**Client:** My target is a phage tail assembly chaperone from Pasteurellaceae: MTQATSILEQLGINLKNEVTIKINDKLDLTFKRDNSAYDEFLNSVTSDNKLVPTKDYLLAIVKPAQREALSELLQFSEIALAIVEKVDSAFKPSFELKIKN

The starting minibinder is: SELRREARRVARIMLRLTRDFDDEEARELRRRLRRKLGIPDDDDDDDDDDEDLLAIYFEFNFGILLIFALRDDDPELFELIKRLRRIIRERRRR

Modelled complex:
Amino acid sequence: MTQATSILEQLGINLKNEVTIKINDKLDLTFKRDNSAYDEFLNSVTSDNKLVPTKDYLLAIVKPAQREALSELLQFSEIALAIVEKVDSAFKPSFELKIKN
Amino acid sequence: SELRREARRVARIMLRLTRDFDDEEARELRRRLRRKLGIPDDDDDDDDDDEDLLAIYFEFNFGILLIFALRDDDPELFELIKRLRRIIRERRRR
Repeated sequence: MTQATSILEQLGINLKNEVTIKINDKLDLTFKRDNSAYDEFLNSVTSDNKLVPTKDYLLAIVKPAQREALSELLQFSEIALAIVEKVDSAFKPSFELKIKN
Repeated sequence: SELRREARRVARIMLRLTRDFDDEEARELRRRLRRKLGIPDDDDDDDDDDEDLLAIYFEFNFGILLIFALRDDDPELFELIKRLRRIIRERRRR
């Protein structure tokens, strides 16, 4: 157990292992938390190569039955980055900090 | 935009976590980050927060700052935040 994980348990903060993102009225995508895949994404993405690392990450963590549908959506980097932004935000735990702008 | 506001919040935490770094490289990176995101030189950081909690918050929220730099198509900002993150992680290992 890492030090960060122990602190979160002491604070009573539960990490989500799965999130569902509503794309539109007809499509929801479900993603499983994978910290290794996330770290690989952060290490691989660059300003000159945005799409491939983002697509690889999202396809690795989406529910397998939904990979084909997601792959169709991920043809453009702006869409891929919008989706990963929503996924990242959905995985974040809620906790209060007093941080000024 | 809301993403920019969130990015500024995470960047302020990064500045807070690096404020004791006195070498010329760190000071220059911090200055460039402030300029890129419009964060004033004055130290308005709230000292009430635990640095351990700030570091945990940063680990969970660094991705938002990175994603902002990518969506804003700002490679200078992208490299700044990656370099500062690397420096933060190296210090924490010690």

How does it sit?

**Consultant:** All structures and binding effects here are predicted; no binder was made or tested. The binder's third helix supplies most of the interface. Its F60 rests against target L8, L15, P93 and F95, I67 against V84, E85 and D88, and L70 against V45, K50 and L81. Binder R71 and D73 form salt bridges with target E85 and K50, respectively.

**Client:** What do binder mutations L3Y, R9I and R12K do?

**Consultant:** Computed binding goes down sharply, so the start remains the running best. Position 9 loosens its contact with target I99, but Y3 still meets target E85 and K12 keeps the hydrogen bond to N101's backbone. These modest changes hardly explain the drop.

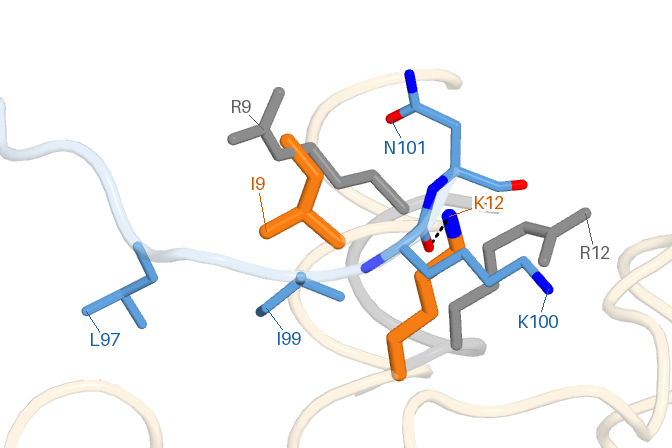
R12K and R9I near target L97, I99, K100 and N101, with old side chains gray, new ones orange and target residues blue. Each close-up shows one of several predicted models, with close polar atoms joined by dashes; the discussion ignores those that don't recur across predictions.

**Client:** And N61M, I64T and F78L?

**Consultant:** Predicted affinity rises, making this candidate the running best. M61 settles against target K92, T64 hydrogen-bonds to D88 where isoleucine only grazed it, and L78 reaches S47 as well as V45 and T46. Any of the three could contribute.

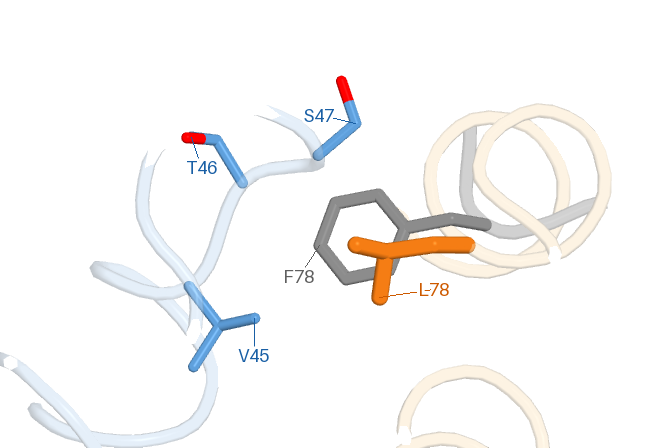
F78L beside target V45, T46 and S47.

**Client:** What about R9E, D49V and D73G?

**Consultant:** That candidate scores below the running best. Positions 9 and 49 lose only faint contacts, while glycine gives up the salt bridge to target K50, plausibly the greater cost.

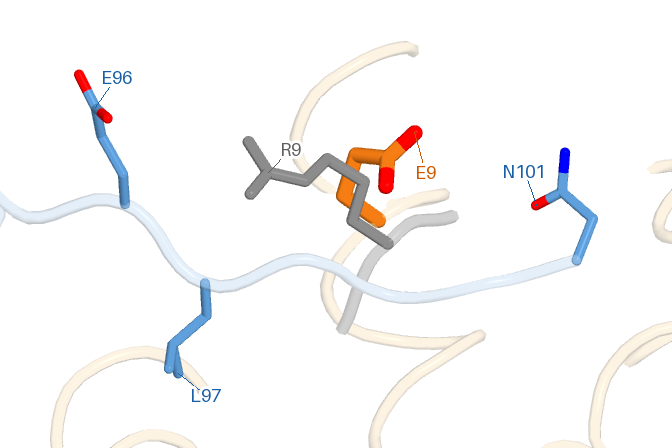
R9E near target E96, L97 and N101.

**Client:** Suppose T64I alone restores the isoleucine?

**Consultant:** Predicted affinity falls steeply. The hydrogen bond to target D88 disappears, and isoleucine merely brushes D88 and K92. A hydroxyl probably suits this charged patch better than a purely hydrocarbon branch.

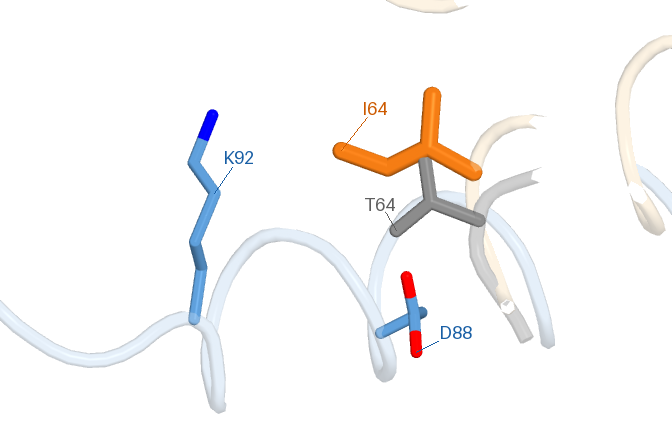
T64I beside target D88 and K92.

**Client:** How does D73Y fare?

**Consultant:** It is predicted to bind far worse. Tyrosine lies against target K50 but cannot replace aspartate's salt bridge. With no other contacts changing, the charge pairing appears to be what matters.

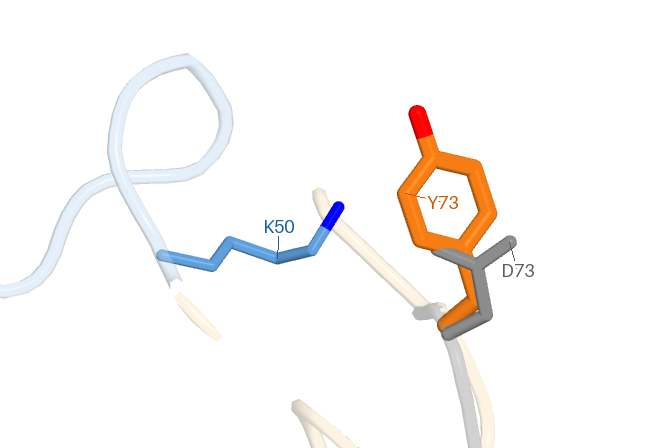
D73Y beside target K50.

**Client:** What happens with I56V, I67P and R71I?

**Consultant:** The candidate is far inferior by the score, and its placement is too uncertain to describe. Previously, I56 touched target A4 and I7, I67 covered V84, and R71 paired with E85. Proline may disrupt the third helix, though the lost bulk and charge could also matter.

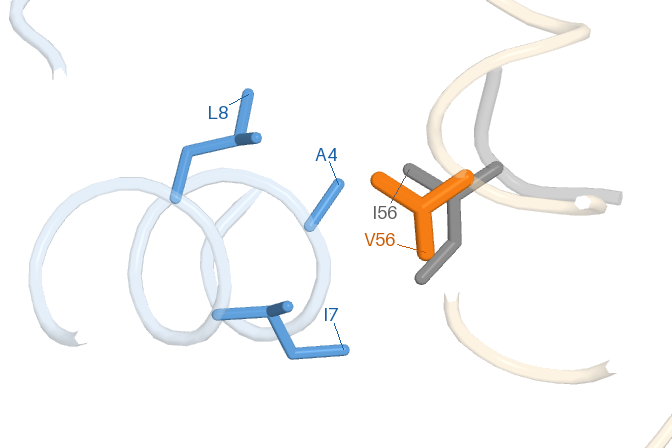
I56V with target A4, I7 and L8.

**Client:** And I67Y, D73N and R85L?

**Consultant:** Computed binding goes down. Y67 touches target F41 alongside the old neighbors, but N73 offers K50 only a hydrogen bond. L85 surrenders arginine's salt bridge to target D39 and hydrogen bond to N43. The lost charge pairs may outweigh any added packing.

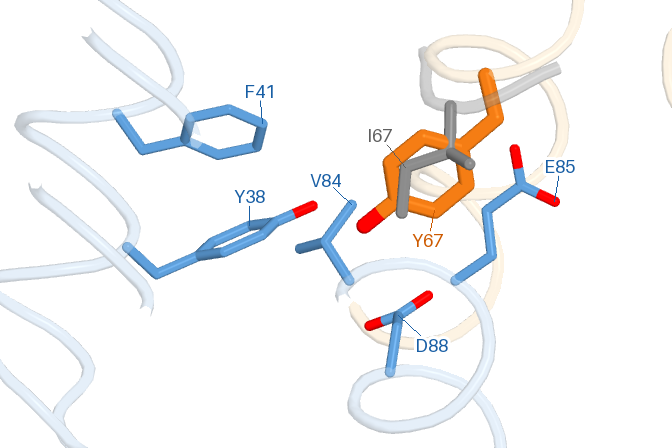
I67Y among target Y38, F41, V84, E85 and D88.

**Client:** What of L70E, D73N and R85Y?

**Consultant:** This scores far below the running best, with no reliable bound arrangement. L70 had nestled among target V45, K50 and L81, a largely greasy site where burying glutamate is probably costly. The other mutations remove the charges that paired with target K50 and D39, so the cause is unclear.

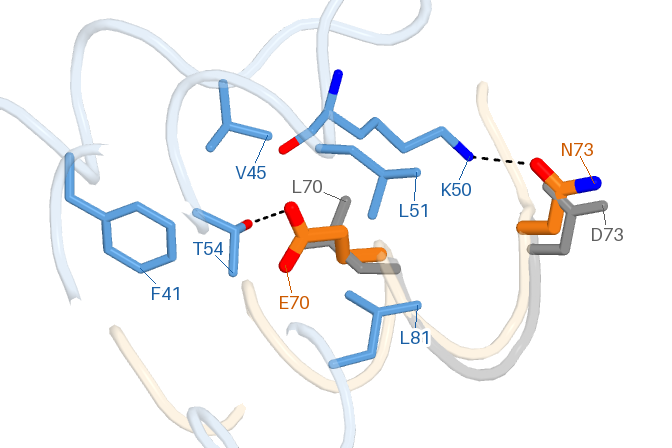
L70E and D73N with target F41, V45, K50, L51, T54 and L81.

**Client:** How about L66D, E79L and R89Y?

**Consultant:** Predicted affinity falls. L66 covered target F41, L42 and V45, whereas aspartate retains only L42, likely a poor match for that hydrophobic patch. Y89 also loses the salt bridge to target D39, and L79 loses slight contacts.

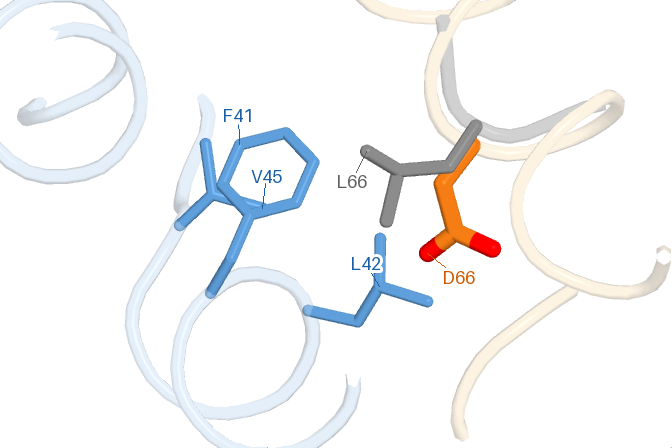
L66D beside target F41, L42 and V45.

**Client:** What does I67V do by itself?

**Consultant:** Computed binding goes down a long way. Valine, one carbon shorter, keeps target E85 and D88 but no longer reaches V84, and binder L70 slips off target V45. Filling this space seems important.

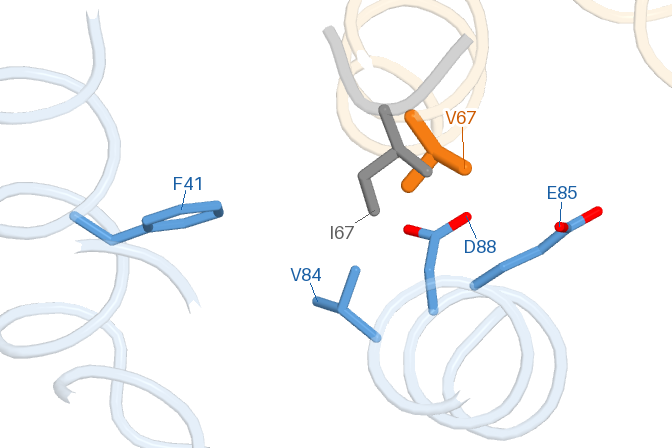
I67V among target F41, V84, E85 and D88.

**Client:** And E6Q, F62Y and T64Y?

**Consultant:** Predicted affinity is essentially unchanged, and the running best stands. Q6 loses a salt bridge to target K92, while Y62 stays on L42. Y64 trades the hydrogen bond to target D88 for packing against S89 and K92, so that bond may be replaceable by other contacts.

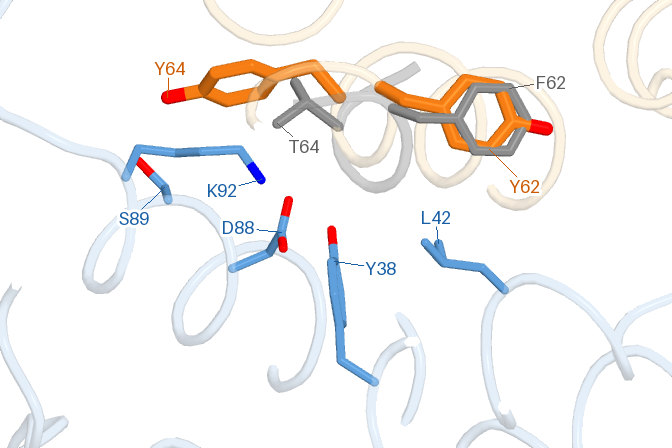
T64Y and F62Y near target Y38, L42, D88, S89 and K92.

**Client:** What comes of E2R, E6R and D46Y?

**Consultant:** This candidate is superior by the score and becomes the running best. Position 2, previously unengaged, hydrogen-bonds to target S89. R6 replaces the salt bridge to target K92 with packing and a hydrogen bond to its backbone, which binder F60 now bonds to as well. Y46 only skims target L97. The new hydrogen bonds may help, but no mutation is isolated.

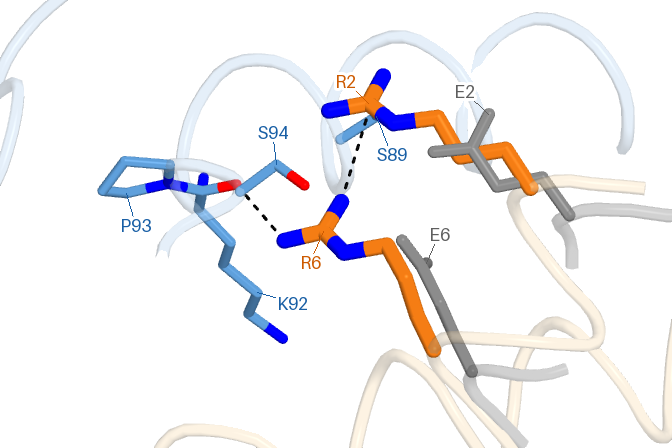
E6R and E2R near target S89, K92, P93 and S94.

**Client:** How do Y57L, L66F and R71H compare?

**Consultant:** Together they score far below the running best. Position 57 leaves target L11 and I13 for F95, keeping L97, while F66 retains leucine's partners. H71 hydrogen-bonds to target E85 in place of the salt bridge. Lost reach at 57, crowding at 66 or lost charge at 71 could each contribute.

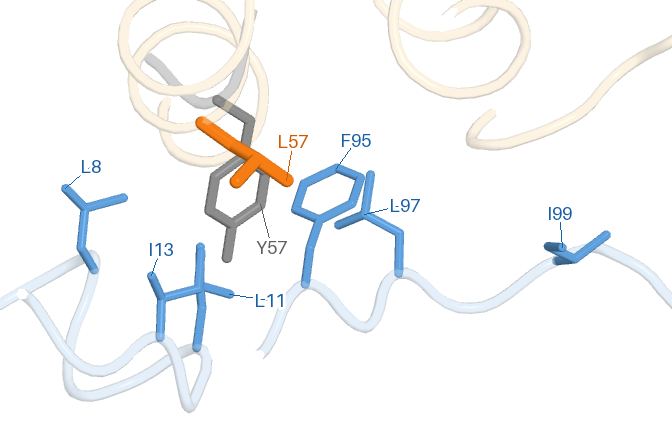
Y57L among target L8, L11, I13, F95, L97 and I99.

**Client:** And R2Q, F60N and K82S?

**Consultant:** The candidate is predicted to bind much worse. N60 keeps the backbone hydrogen bond to target K92 but loses the ring's contacts with L8 and L15, probably leaving hydrophobic surface uncovered. Q2 drops the bond to target S89, and S82 those to the backbone of N43 and V45.

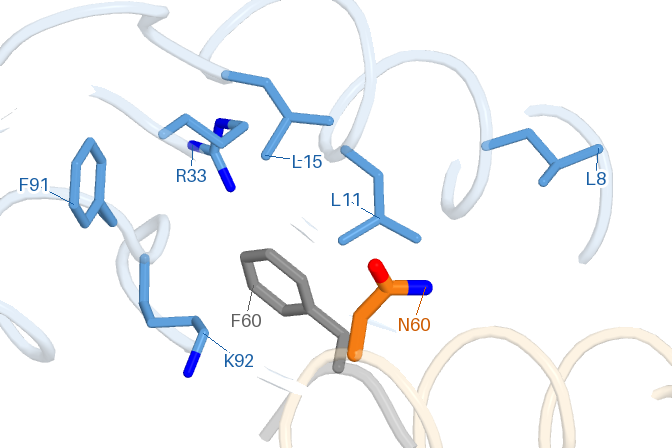
F60N among target L8, L11, L15, R33, F91 and K92.

**Client:** What about R2S, D49G and L78Y?

**Consultant:** Computed binding holds about level, so these are not kept. S2 and G49 lose touch with target S89 and I99, respectively. Y78 stays on target V45 and T46, leaving S47 but bonding to V45's backbone. The changes may be minor or may cancel.

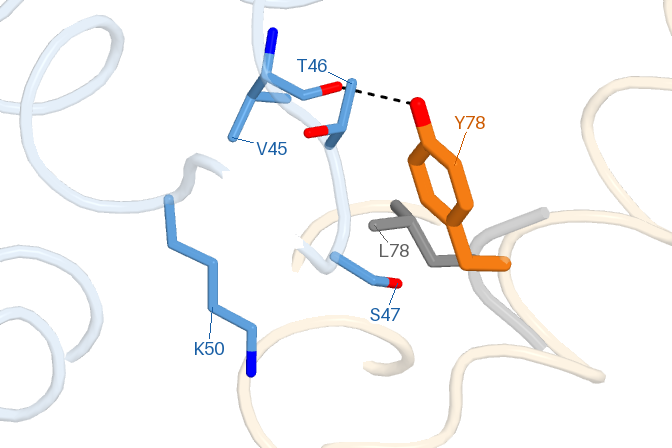
L78Y beside target V45, T46, S47 and K50.

**Client:** And P75D?

**Consultant:** Predicted affinity rises, giving a new running best. Proline only grazed target S47; aspartate rests against it and forms a salt bridge with K50. A second carboxylate near that lysine, alongside binder D73, likely explains the gain.

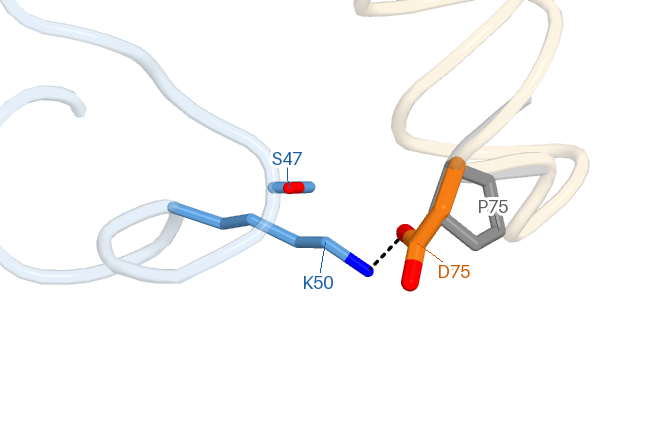
P75D beside target S47 and K50.

**Client:** Which design is best overall?

**Consultant:** The one carrying E2R, E6R, D46Y, N61M, I64T, P75D and F78L, predicted to bind far better than the start through a confidently modelled interface: SRLRRRARRVARIMLRLTRDFDDEEARELRRRLRRKLGIPDDDDDYDDDDEDLLAIYFEFMFGTLLIFALRDDDDELLELIKRLRRIIRERRRR

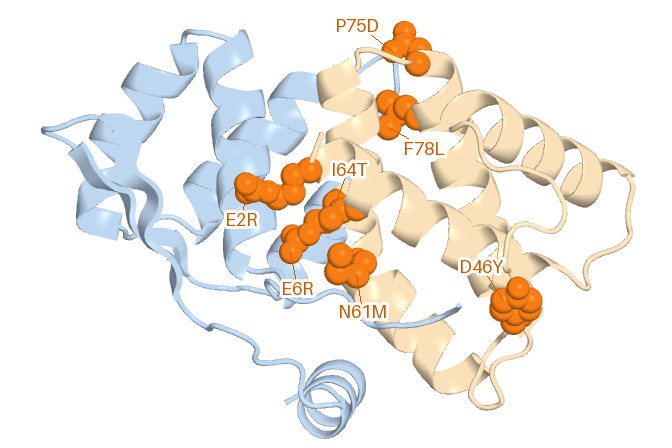
The final complex, with the target pale blue, the binder pale orange and side chains that differ from the start as orange spheres.

**Client:** What does this target want from a binder?

**Consultant:** The predictions favor a hydrophobic third helix bordered by matched polar groups. Single mutations give the clearest evidence: isoleucine at 67 to reach target V84, threonine over isoleucine at 64 beside D88, and aspartates at 73 and 75 to pair with K50.

Grouped mutations suggest, less firmly, keeping aromatics at 57 and 60 against target L8, I13 and L15, leucines at 66 and 70 around V45, R71 opposite E85, and K82 reaching the target backbone. Position 78 appears to accept leucine or tyrosine. The predictions argue against shortening 67 or removing the charge at 73, and probably against acids at 66 or 70 and proline within the third helix.